# Substitutions in a minibinder against a Bacillaceae ribonuclease H family protein

The target is a ribonuclease H family protein from Bacillaceae.

Target sequence: MKELTIYLDGACSGNPGPGGWAAIIVNKEDGKEVALSSYIKESTNNRMHLFACIEVLKKLKEEHKITLFCCSKYIVDCFVNSWHVRWIQKGWKNAKGKRIENQDLWMELLELIQHHEIQFLFIGADGNNPYIEECDRLAKLAIQQQCDLNIDVHSMAKLF

Starting binder: DDEIDKMLAELRRRAKTPRLRELAPELARAVEAYERVLRSGSGGDDRRRRAAAERLGDVFERLLEESRGDPELRRKIKFLLYTQVAERQRQQQ

A model of the two together, with the target as the first chain:
């Protein structure tokens, strides 16, 4: 089982508004990197980060051991505080009987994580990690250019 | 093009090895060759487009390999690569 470190960030040009996300996937054994980004015409910050996690995991063809660093406390706190367990037990409704926000994306993410050994860790967006800073710049580039990128940093002959 | 010119200048000033320094003129030639193919507008000559794209990609791969010892320069090369790929994809839309 291959070990990956994933760095992930998203940006929105309003809330709601145009958004973008980016991820850097690093293979821990050889240091090879893949950069992914996507433009989303209309989203919120929370939905953007959920999309990013889902799309990154969909790219993986086999089981991995994953350490995922993301700037979203919304996502990390879900797993740290086991919100998803309570949501499932209560039929995806809060204490007031209202549907849990973003249920559609949460259900998809929860299904995808079952295929991996994954740990979500919070990392601040204060610029102390160069991979997170790279994700922020790449997400903003995706918004600016309205395009998606999938770049294997070590096999680039077909990118152009 | 301003970003390419900045990178060429950076490589001349910061490259610590002869091989990395020699990649600056290779990058310049590969970018110019790629832009020339795009400007020519040959709708049916996909072979020339693919060859120019492959040369440009090969130069970026070597730049990233040869800059492993200079993380700051390597990050600049990566962002230049992202910008170039994104601009090409935007032009295809």
């Amino acid at each position: 089982m291959k070990e990956l470190t994933i760095y992930l960030d998203g940006a929105c040009s309003g809330n709601p508004g145009p958004g973008g996300w980016a991820a850097i996937i690093v293979n821990k054994e050889d240091g090879k990197e893949v950069a992914l980004s996507s433009y989303i015409k209309e989203s919120t910050n929370n939905r953007m980060h959920l999309f990013a996690c889902i799309e990154v995991l969909k790219k993986l063809k086999e089981e991995h051991k994953i350490t995922l660093f993301c700037c979203s406390k919304y996502i990390v706190d879900c797993f740290v505080n086991s919100w998803h367990v309570r949501w499932i037990q209560k039929g995806w409704k809060n204490a007031k009987g209202k549907r849990i926000e973003n249920q559609d994306l949460w259900m998809e993410l929860l299904e995808l994580i079952q295929h991996h050994e994954i740990q979500f860790l919070f990392i601040g967006a204060d610029g102390n990690n160069p991979y997170i800073e790279e994700c922020d710049r790449l997400a903003k580039l995706a918004i600016q250019q309205q395009c998606d990128l999938n770049i294997d940093v070590h096999s680039m002959a077909k990118l152009f | 093009d301003d970003e390419i010119d900045k990178m060429l200048a950076e490589l001349r000033r910061r490259a610590k090895t002869p091989r990395l320094r020699e990649l600056a003129p290779e990058l310049a030639r590969a970018v110019e060759a790629y832009e020339r193919v795009l400007r020519s507008g040959s709708g049916g000559d996909d072979r020339r487009r693919r060859a120019a794209a492959e040369r440009l990609g090969d130069v970026f791969e070597r730049l990233l390999e040869e800059s492993r010892g200079d993380p700051e320069l390597r990050r600049k090369i990566k962002f230049l690569l992202y910008t170039q790929v994104a601009e090409r994809q935007r032009q295809q839309q």

All structures and binding changes here were predicted by computer, not measured.

## Design 1: R88K

The starting binder served as the first parent, the best design so far. Its Arg88, in helix 4, hydrogen-bonded to the backbone of target Leu159 and Phe160 and rested against Phe160. R88K left computed binding about level, so the parent stayed. Lysine, also long and positively charged, reproduced those interactions.

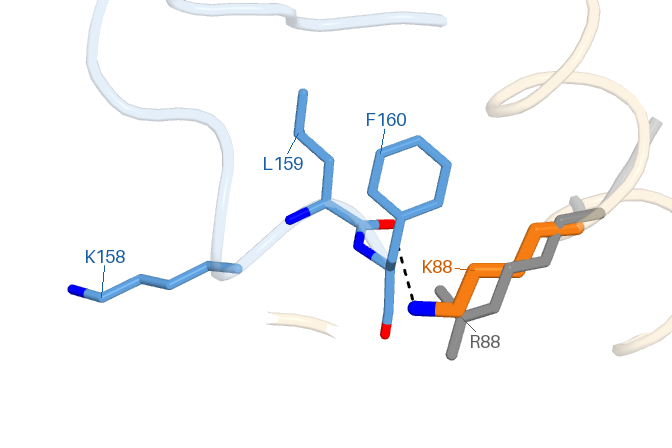
R88K near target Leu159 and Phe160, with the old side chain gray, the new one orange and target residues blue. Here and below, any dashes link polar atoms that lie close in one sampled model; only those that persist from model to model count as bonds in the text.

## Design 2: Y34F, A53G, R88Y

Binder Tyr34 (helix 2), Ala53 (helix 3) and Arg88 all touched the target's terminal Phe160. With Y34F, A53G and R88Y, the design came out ahead in the prediction and became the parent.

Phe34 and Tyr88 both lay against Phe160, while Gly53 only grazed it. The backbone hydrogen bonds from position 88 were gone, so they appear dispensable. Aromatic surroundings may suit Phe160, but no single substitution can be credited.

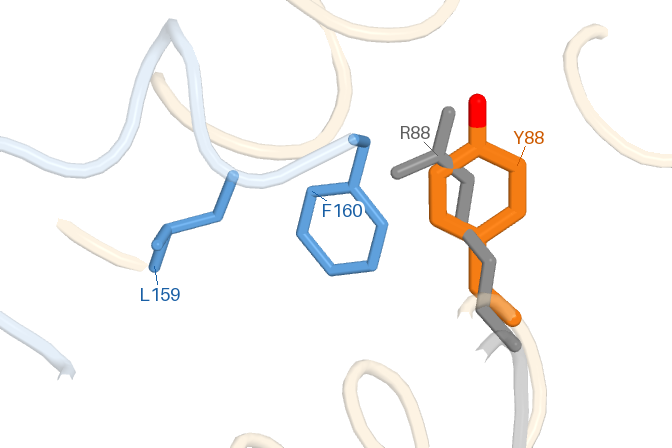
R88Y beside target Leu159 and Phe160.

## Design 3: L56Y, L64I, F79A

In helix 3, Leu56 contacted target Phe160 and Leu64 contacted Met156; in helix 4, Phe79 covered target Arg137 and Leu141. Computed binding fell sharply with L56Y, L64I and F79A, and the parent was kept.

No reliable binding arrangement emerged. Alanine removes a broad nonpolar surface and tyrosine could crowd position 56, but either explanation is conjecture.

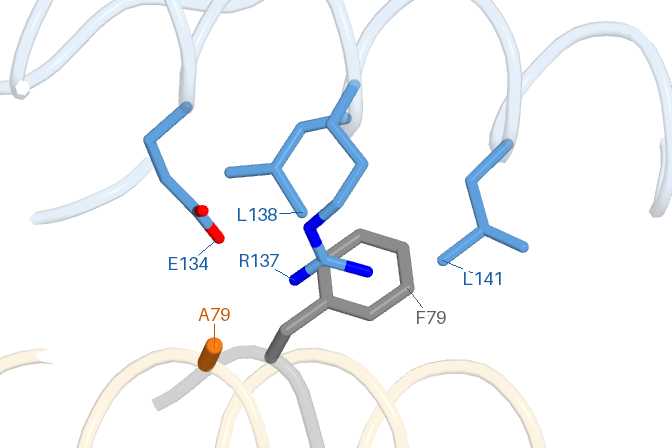
F79A with target Glu134, Arg137, Leu138 and Leu141.

## Design 4: E54K, E61Q, F79S

E54K changed a helix 3 residue touching target Ala157. E61Q changed another, which met target Ser155 and hydrogen-bonded to the Met156 backbone, and F79S removed the ring over Arg137 and Leu141. The combination finished behind in the prediction and was dropped.

Lys54 and Gln61 hardly reached the target. Ser79 hydrogen-bonded to target Glu134 and Arg137, while binder Lys78 and Tyr82 lost their polar links to Glu134. The new hydrogen bonds apparently did not repay these losses.

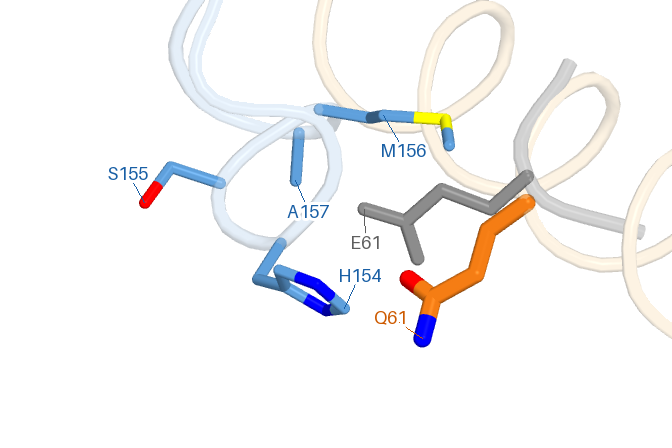
E61Q next to target His154, Ser155, Met156 and Ala157.

## Design 5: L56I, E61Y

Binder Leu56 lay against target Phe160, and Glu61 against Ser155 and Met156. L56I with E61Y made little difference to computed binding, and neither was adopted.

Ile56 preserved the Phe160 contact. Tyr61 gave up the backbone hydrogen bond but leaned on target His154 and Met156, perhaps an even trade.

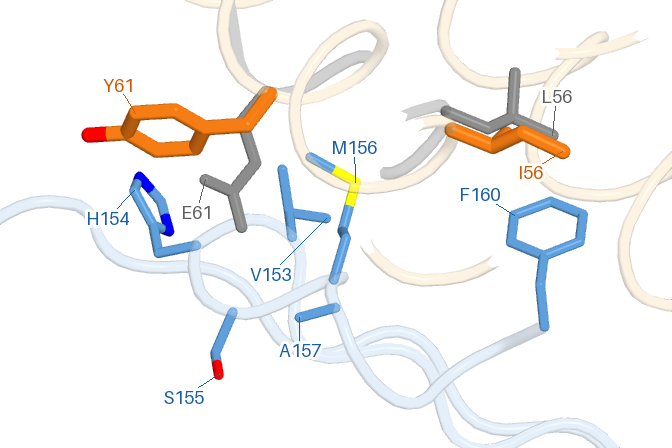
E61Y and L56I along target residues Val153 to Ala157 and Phe160.

## Design 6: G53A, L56V, R90G

G53A restored alanine where glycine had brushed target Ala157 and Phe160, and L56V shortened another Phe160 partner. R90G removed a helix 4 side chain that hydrogen-bonded to target Gln145. Computed binding went down, leaving the parent in place.

Neither Ala53 nor Val56 held a steady contact, and Gly90 merely skimmed target Gln145 and Cys147. Binder Phe60 also came away from Phe160. Valine may be too short here, although the lost hydrogen bond could matter too.

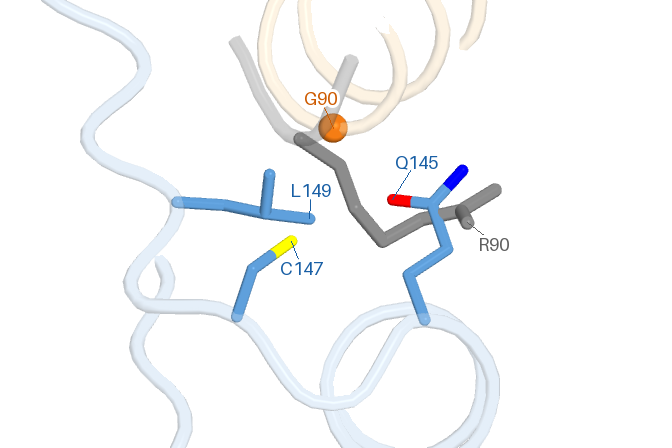
R90G near target Gln145, Cys147 and Leu149, with the old binder laid onto the new pose.

## Design 7: E54A, L64Q

Binder Glu54 touched target Ala157, and Leu64 sat against Met156. The design carrying E54A and L64Q came out behind in the prediction and was set aside.

Ala54 scarcely reached Ala157, and Gln64 left Met156 for a glancing contact with target Val153. A polar amide is plausibly a poorer partner for methionine than leucine is, though the pair was not separated.

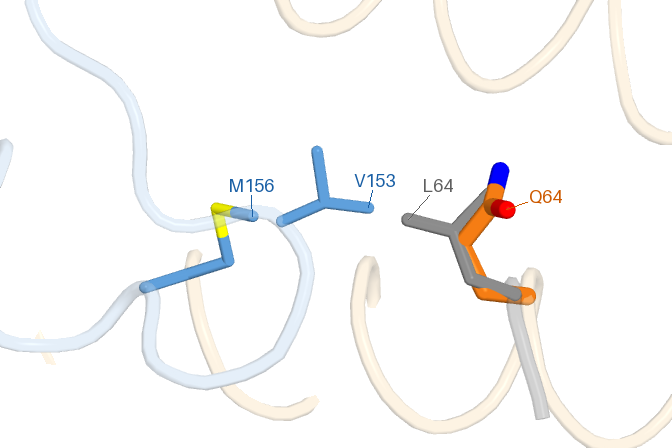
L64Q with target Val153 and Met156.

## Design 8: Y82F, A86P, Y88H

These substitutions all lay in helix 4. Tyr82 nestled among target Ala35, Glu134, Leu138 and Ile151, hydrogen-bonding to Glu134. Ala86 touched target Leu141, Gln145 and Leu149, and Tyr88 touched Phe160. Y82F, A86P and Y88H together put the design far behind in the prediction, and it was discarded.

The binder could not be placed with confidence. Proline may have disrupted the main contact helix, and phenylalanine lacks the hydroxyl for Glu134, but their contributions are unresolved.

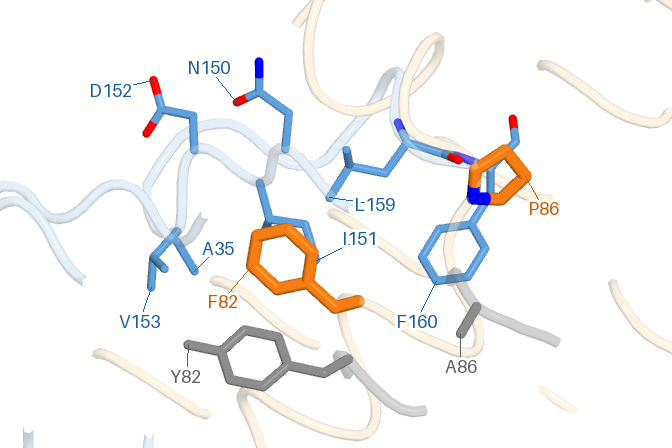
Y82F and A86P near target Ala35, Ile151, Val153 and Phe160, with the variant laid onto the earlier design's pose.

## Design 9: R75I, K78F, Y82V

Also in helix 4, Arg75 touched target Pro130, Lys78 formed salt bridges with target Glu33 and Glu134, and Tyr82 hydrogen-bonded to Glu134. R75I, K78F and Y82V lowered computed binding, so the parent remained.

Ile75 met target Tyr131, Phe78 reached Ile24, Glu33, Ala35 and Val153, and Val82 retained only Leu138 and Ile151. Binder Glu61 and Leu64 also lost their hold on Met156. Taking polar partners away from the target's glutamates probably cost more than the added nonpolar contact returned.

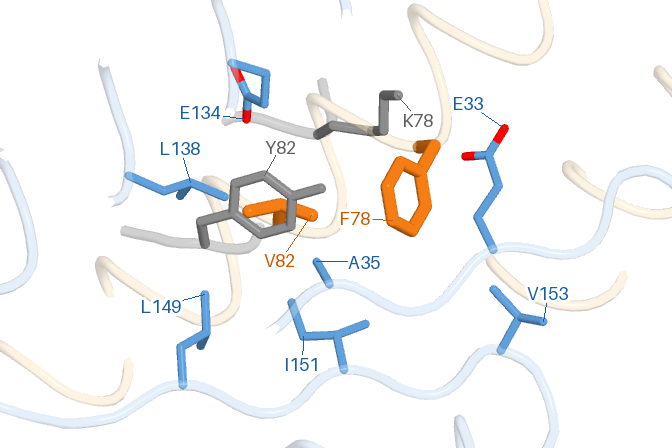
Y82V and K78F among target Glu33, Ala35, Glu134, Leu138, Ile151 and Val153.

## Design 10: R74Y, R75F

Near the start of helix 4, Arg74 made a salt bridge with target Glu33, and Arg75 rested on Pro130. Computed binding went up with R74Y and R75F, and both were carried forward.

Tyr74 kept a link to Glu33 through a hydrogen bond, while Phe75 spread across target Pro130, Tyr131 and Glu134. Binder Lys78 also gained contact with Val153. The pair likely helped by covering proline and tyrosine rings while still giving Glu33 a polar partner.

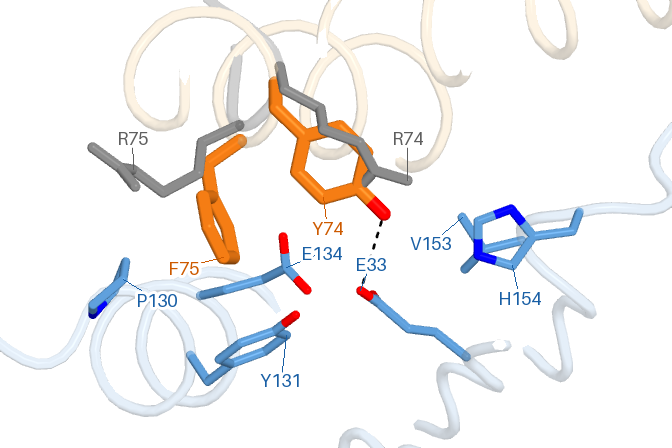
R75F and R74Y with target Glu33, Pro130, Tyr131, Glu134 and His154.

## Design 11: G57K, F60R, F75I

In helix 3, Gly57 lightly touched target Met156, Ala157 and Phe160, and Phe60 pressed against Met156 and Phe160. Phe75 covered the Pro130 patch. After G57K, F60R and F75I, computed binding dropped steeply, and the parent stood.

The prediction gave no dependable complex. Long, charged side chains beside nonpolar Met156 and Phe160 are a plausible cause, as is losing the ring at 75.

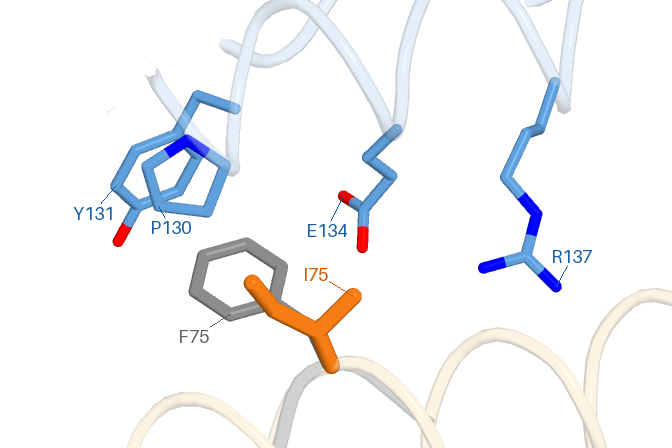
F75I near target Pro130, Tyr131, Glu134 and Arg137, with the variant laid onto the earlier design's pose.

## Design 12: G57S

G57S added a small side chain where the binder just brushed target Met156, Ala157 and Phe160. The design roughly tied with the parent in the prediction and was not kept.

Ser57 touched Met156 and hydrogen-bonded to its backbone, and binder Tyr74 gained a hydrogen bond to target His154. There seems to be room for serine, but the extra contacts brought no clear benefit.

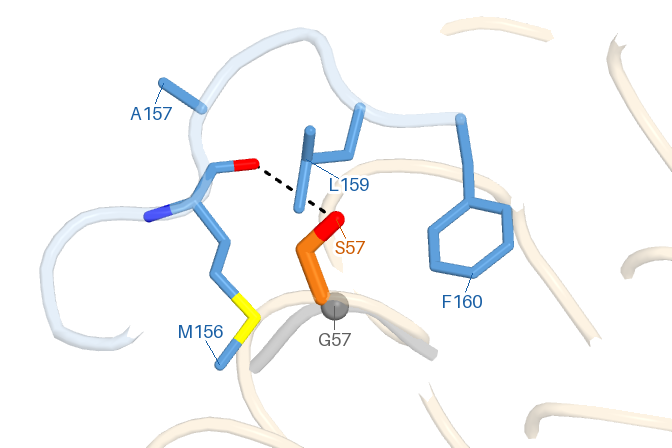
G57S beside target Met156, Ala157, Leu159 and Phe160.

## Design 13: F60G, K78A

F60G removed the ring against target Met156 and Phe160, and K78A removed the charge paired with target Glu33 and Glu134. This design landed far behind in the prediction and was abandoned.

No trustworthy pose was found. Stripping side chains from separate parts of the interface may have left too little to hold it, and glycine could also have loosened helix 3.

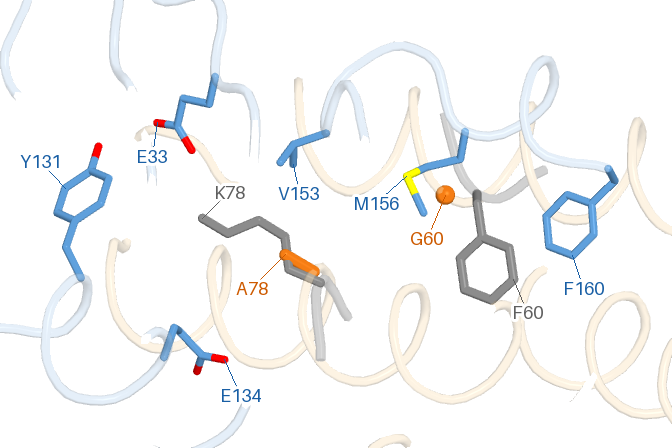
K78A and F60G with target Glu33, Glu134, Val153, Met156 and Phe160.

## Design 14: M7D

Met7, in binder helix 1, had no consistent contact with the target. M7D came out ahead in the prediction, making this the new parent.

Asp7 had no lasting target contact either, and binder Gln84 lost its contact with Phe160. The contacts do not explain the gain.

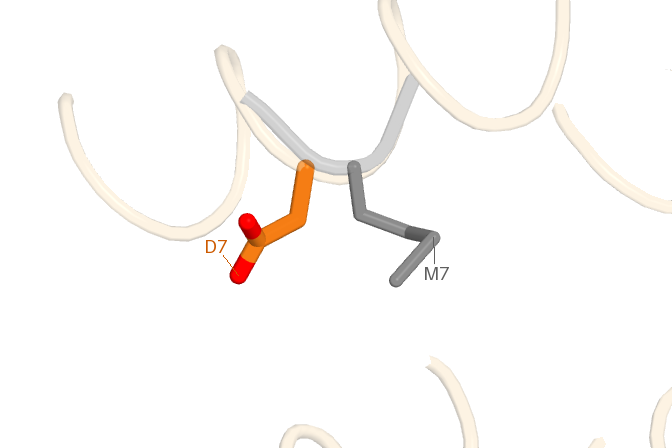
M7D, with no target residue close enough to be drawn.

## Design 15: P71E, V85A

In helix 4, Pro71 made no steady target contact, whereas Val85 sat among target Leu149, Ile151, Leu159 and Phe160. P71E and V85A sent computed binding down by a large margin, and the parent was retained.

Glu71 grazed target Pro130, Ala85 reached only Leu159, and binder Phe60 lost Met156. An underfilled hydrophobic pocket is the likeliest reason, although V85A was not tested alone.

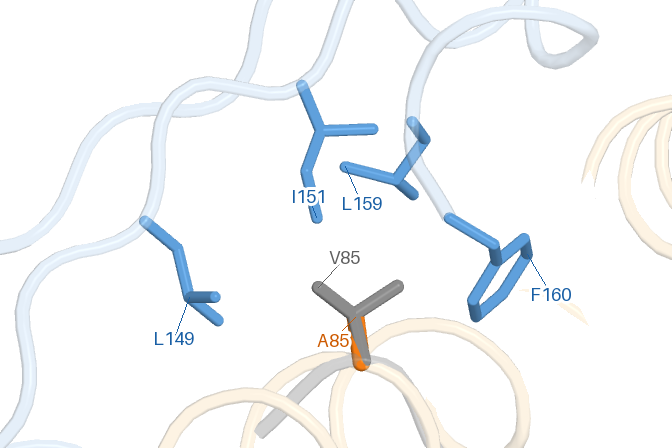
V85A among target Leu149, Ile151, Leu159 and Phe160.

## Design 16: F79L

Binder Phe79 spanned target Arg137 and Leu141. With F79L alone, computed binding declined, and the substitution was not adopted.

Leu79 kept Arg137 but lost Leu141, and binder Phe75 shifted off Pro130 and Tyr131. Phenylalanine's reach and flat face seem to matter here, consistent with the setbacks in designs containing alanine or serine at this position.

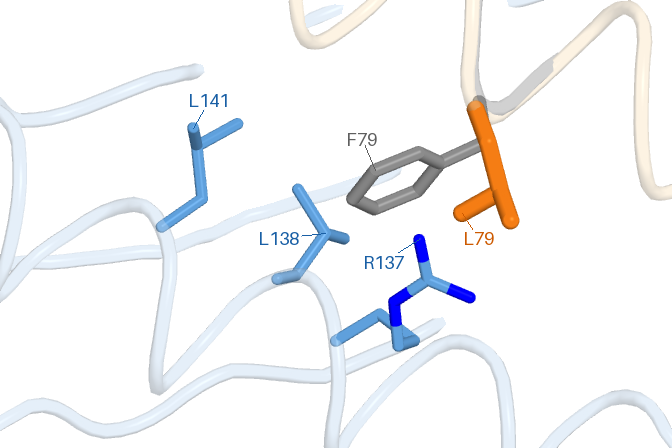
F79L against target Arg137, Leu138 and Leu141.

## What the predictions favor

Design 14 was the best overall, far ahead of the start in computed binding. It carried M7D, Y34F, A53G, R74Y, R75F and R88Y.

Final binder: DDEIDKDLAELRRRAKTPRLRELAPELARAVEAFERVLRSGSGGDDRRRRAAGERLGDVFERLLEESRGDPELYFKIKFLLYTQVAEYQRQQQ

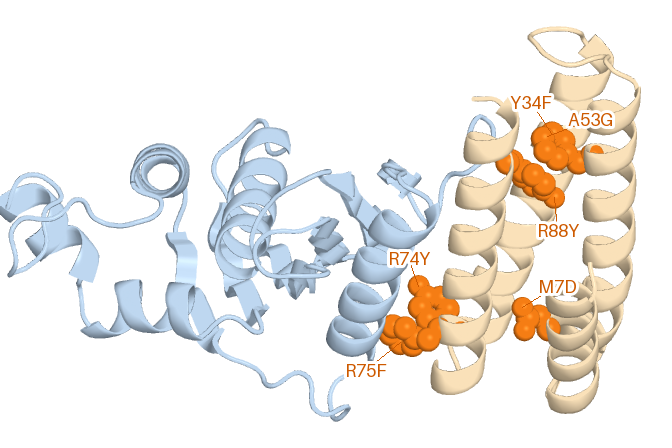
The final complex, with the target pale blue, the binder pale orange and side chains that differ from the start as orange spheres.

The predictions favor nonpolar and aromatic cover for the target's tail, especially Met156 and Phe160, supplied by binder Phe34, Leu56, Phe60, Leu81 and Tyr88. Val85 fills the adjoining hydrophobic pocket. Further along the interface, they favor Phe75 over target Pro130 and Tyr131, and Phe79 over Arg137 and Leu141. Target Glu33 and Glu134 appear to need polar partners: a positive charge at binder position 78 and tyrosine hydroxyls at 74 and 82.

The predictions argue against shrinking positions 60, 79, 82 or 85, removing the charge at 78, adding long charged residues at 57 and 60, or placing proline within helix 4. Most of these warnings come from combined substitutions, and only the one for position 79 was tested in isolation.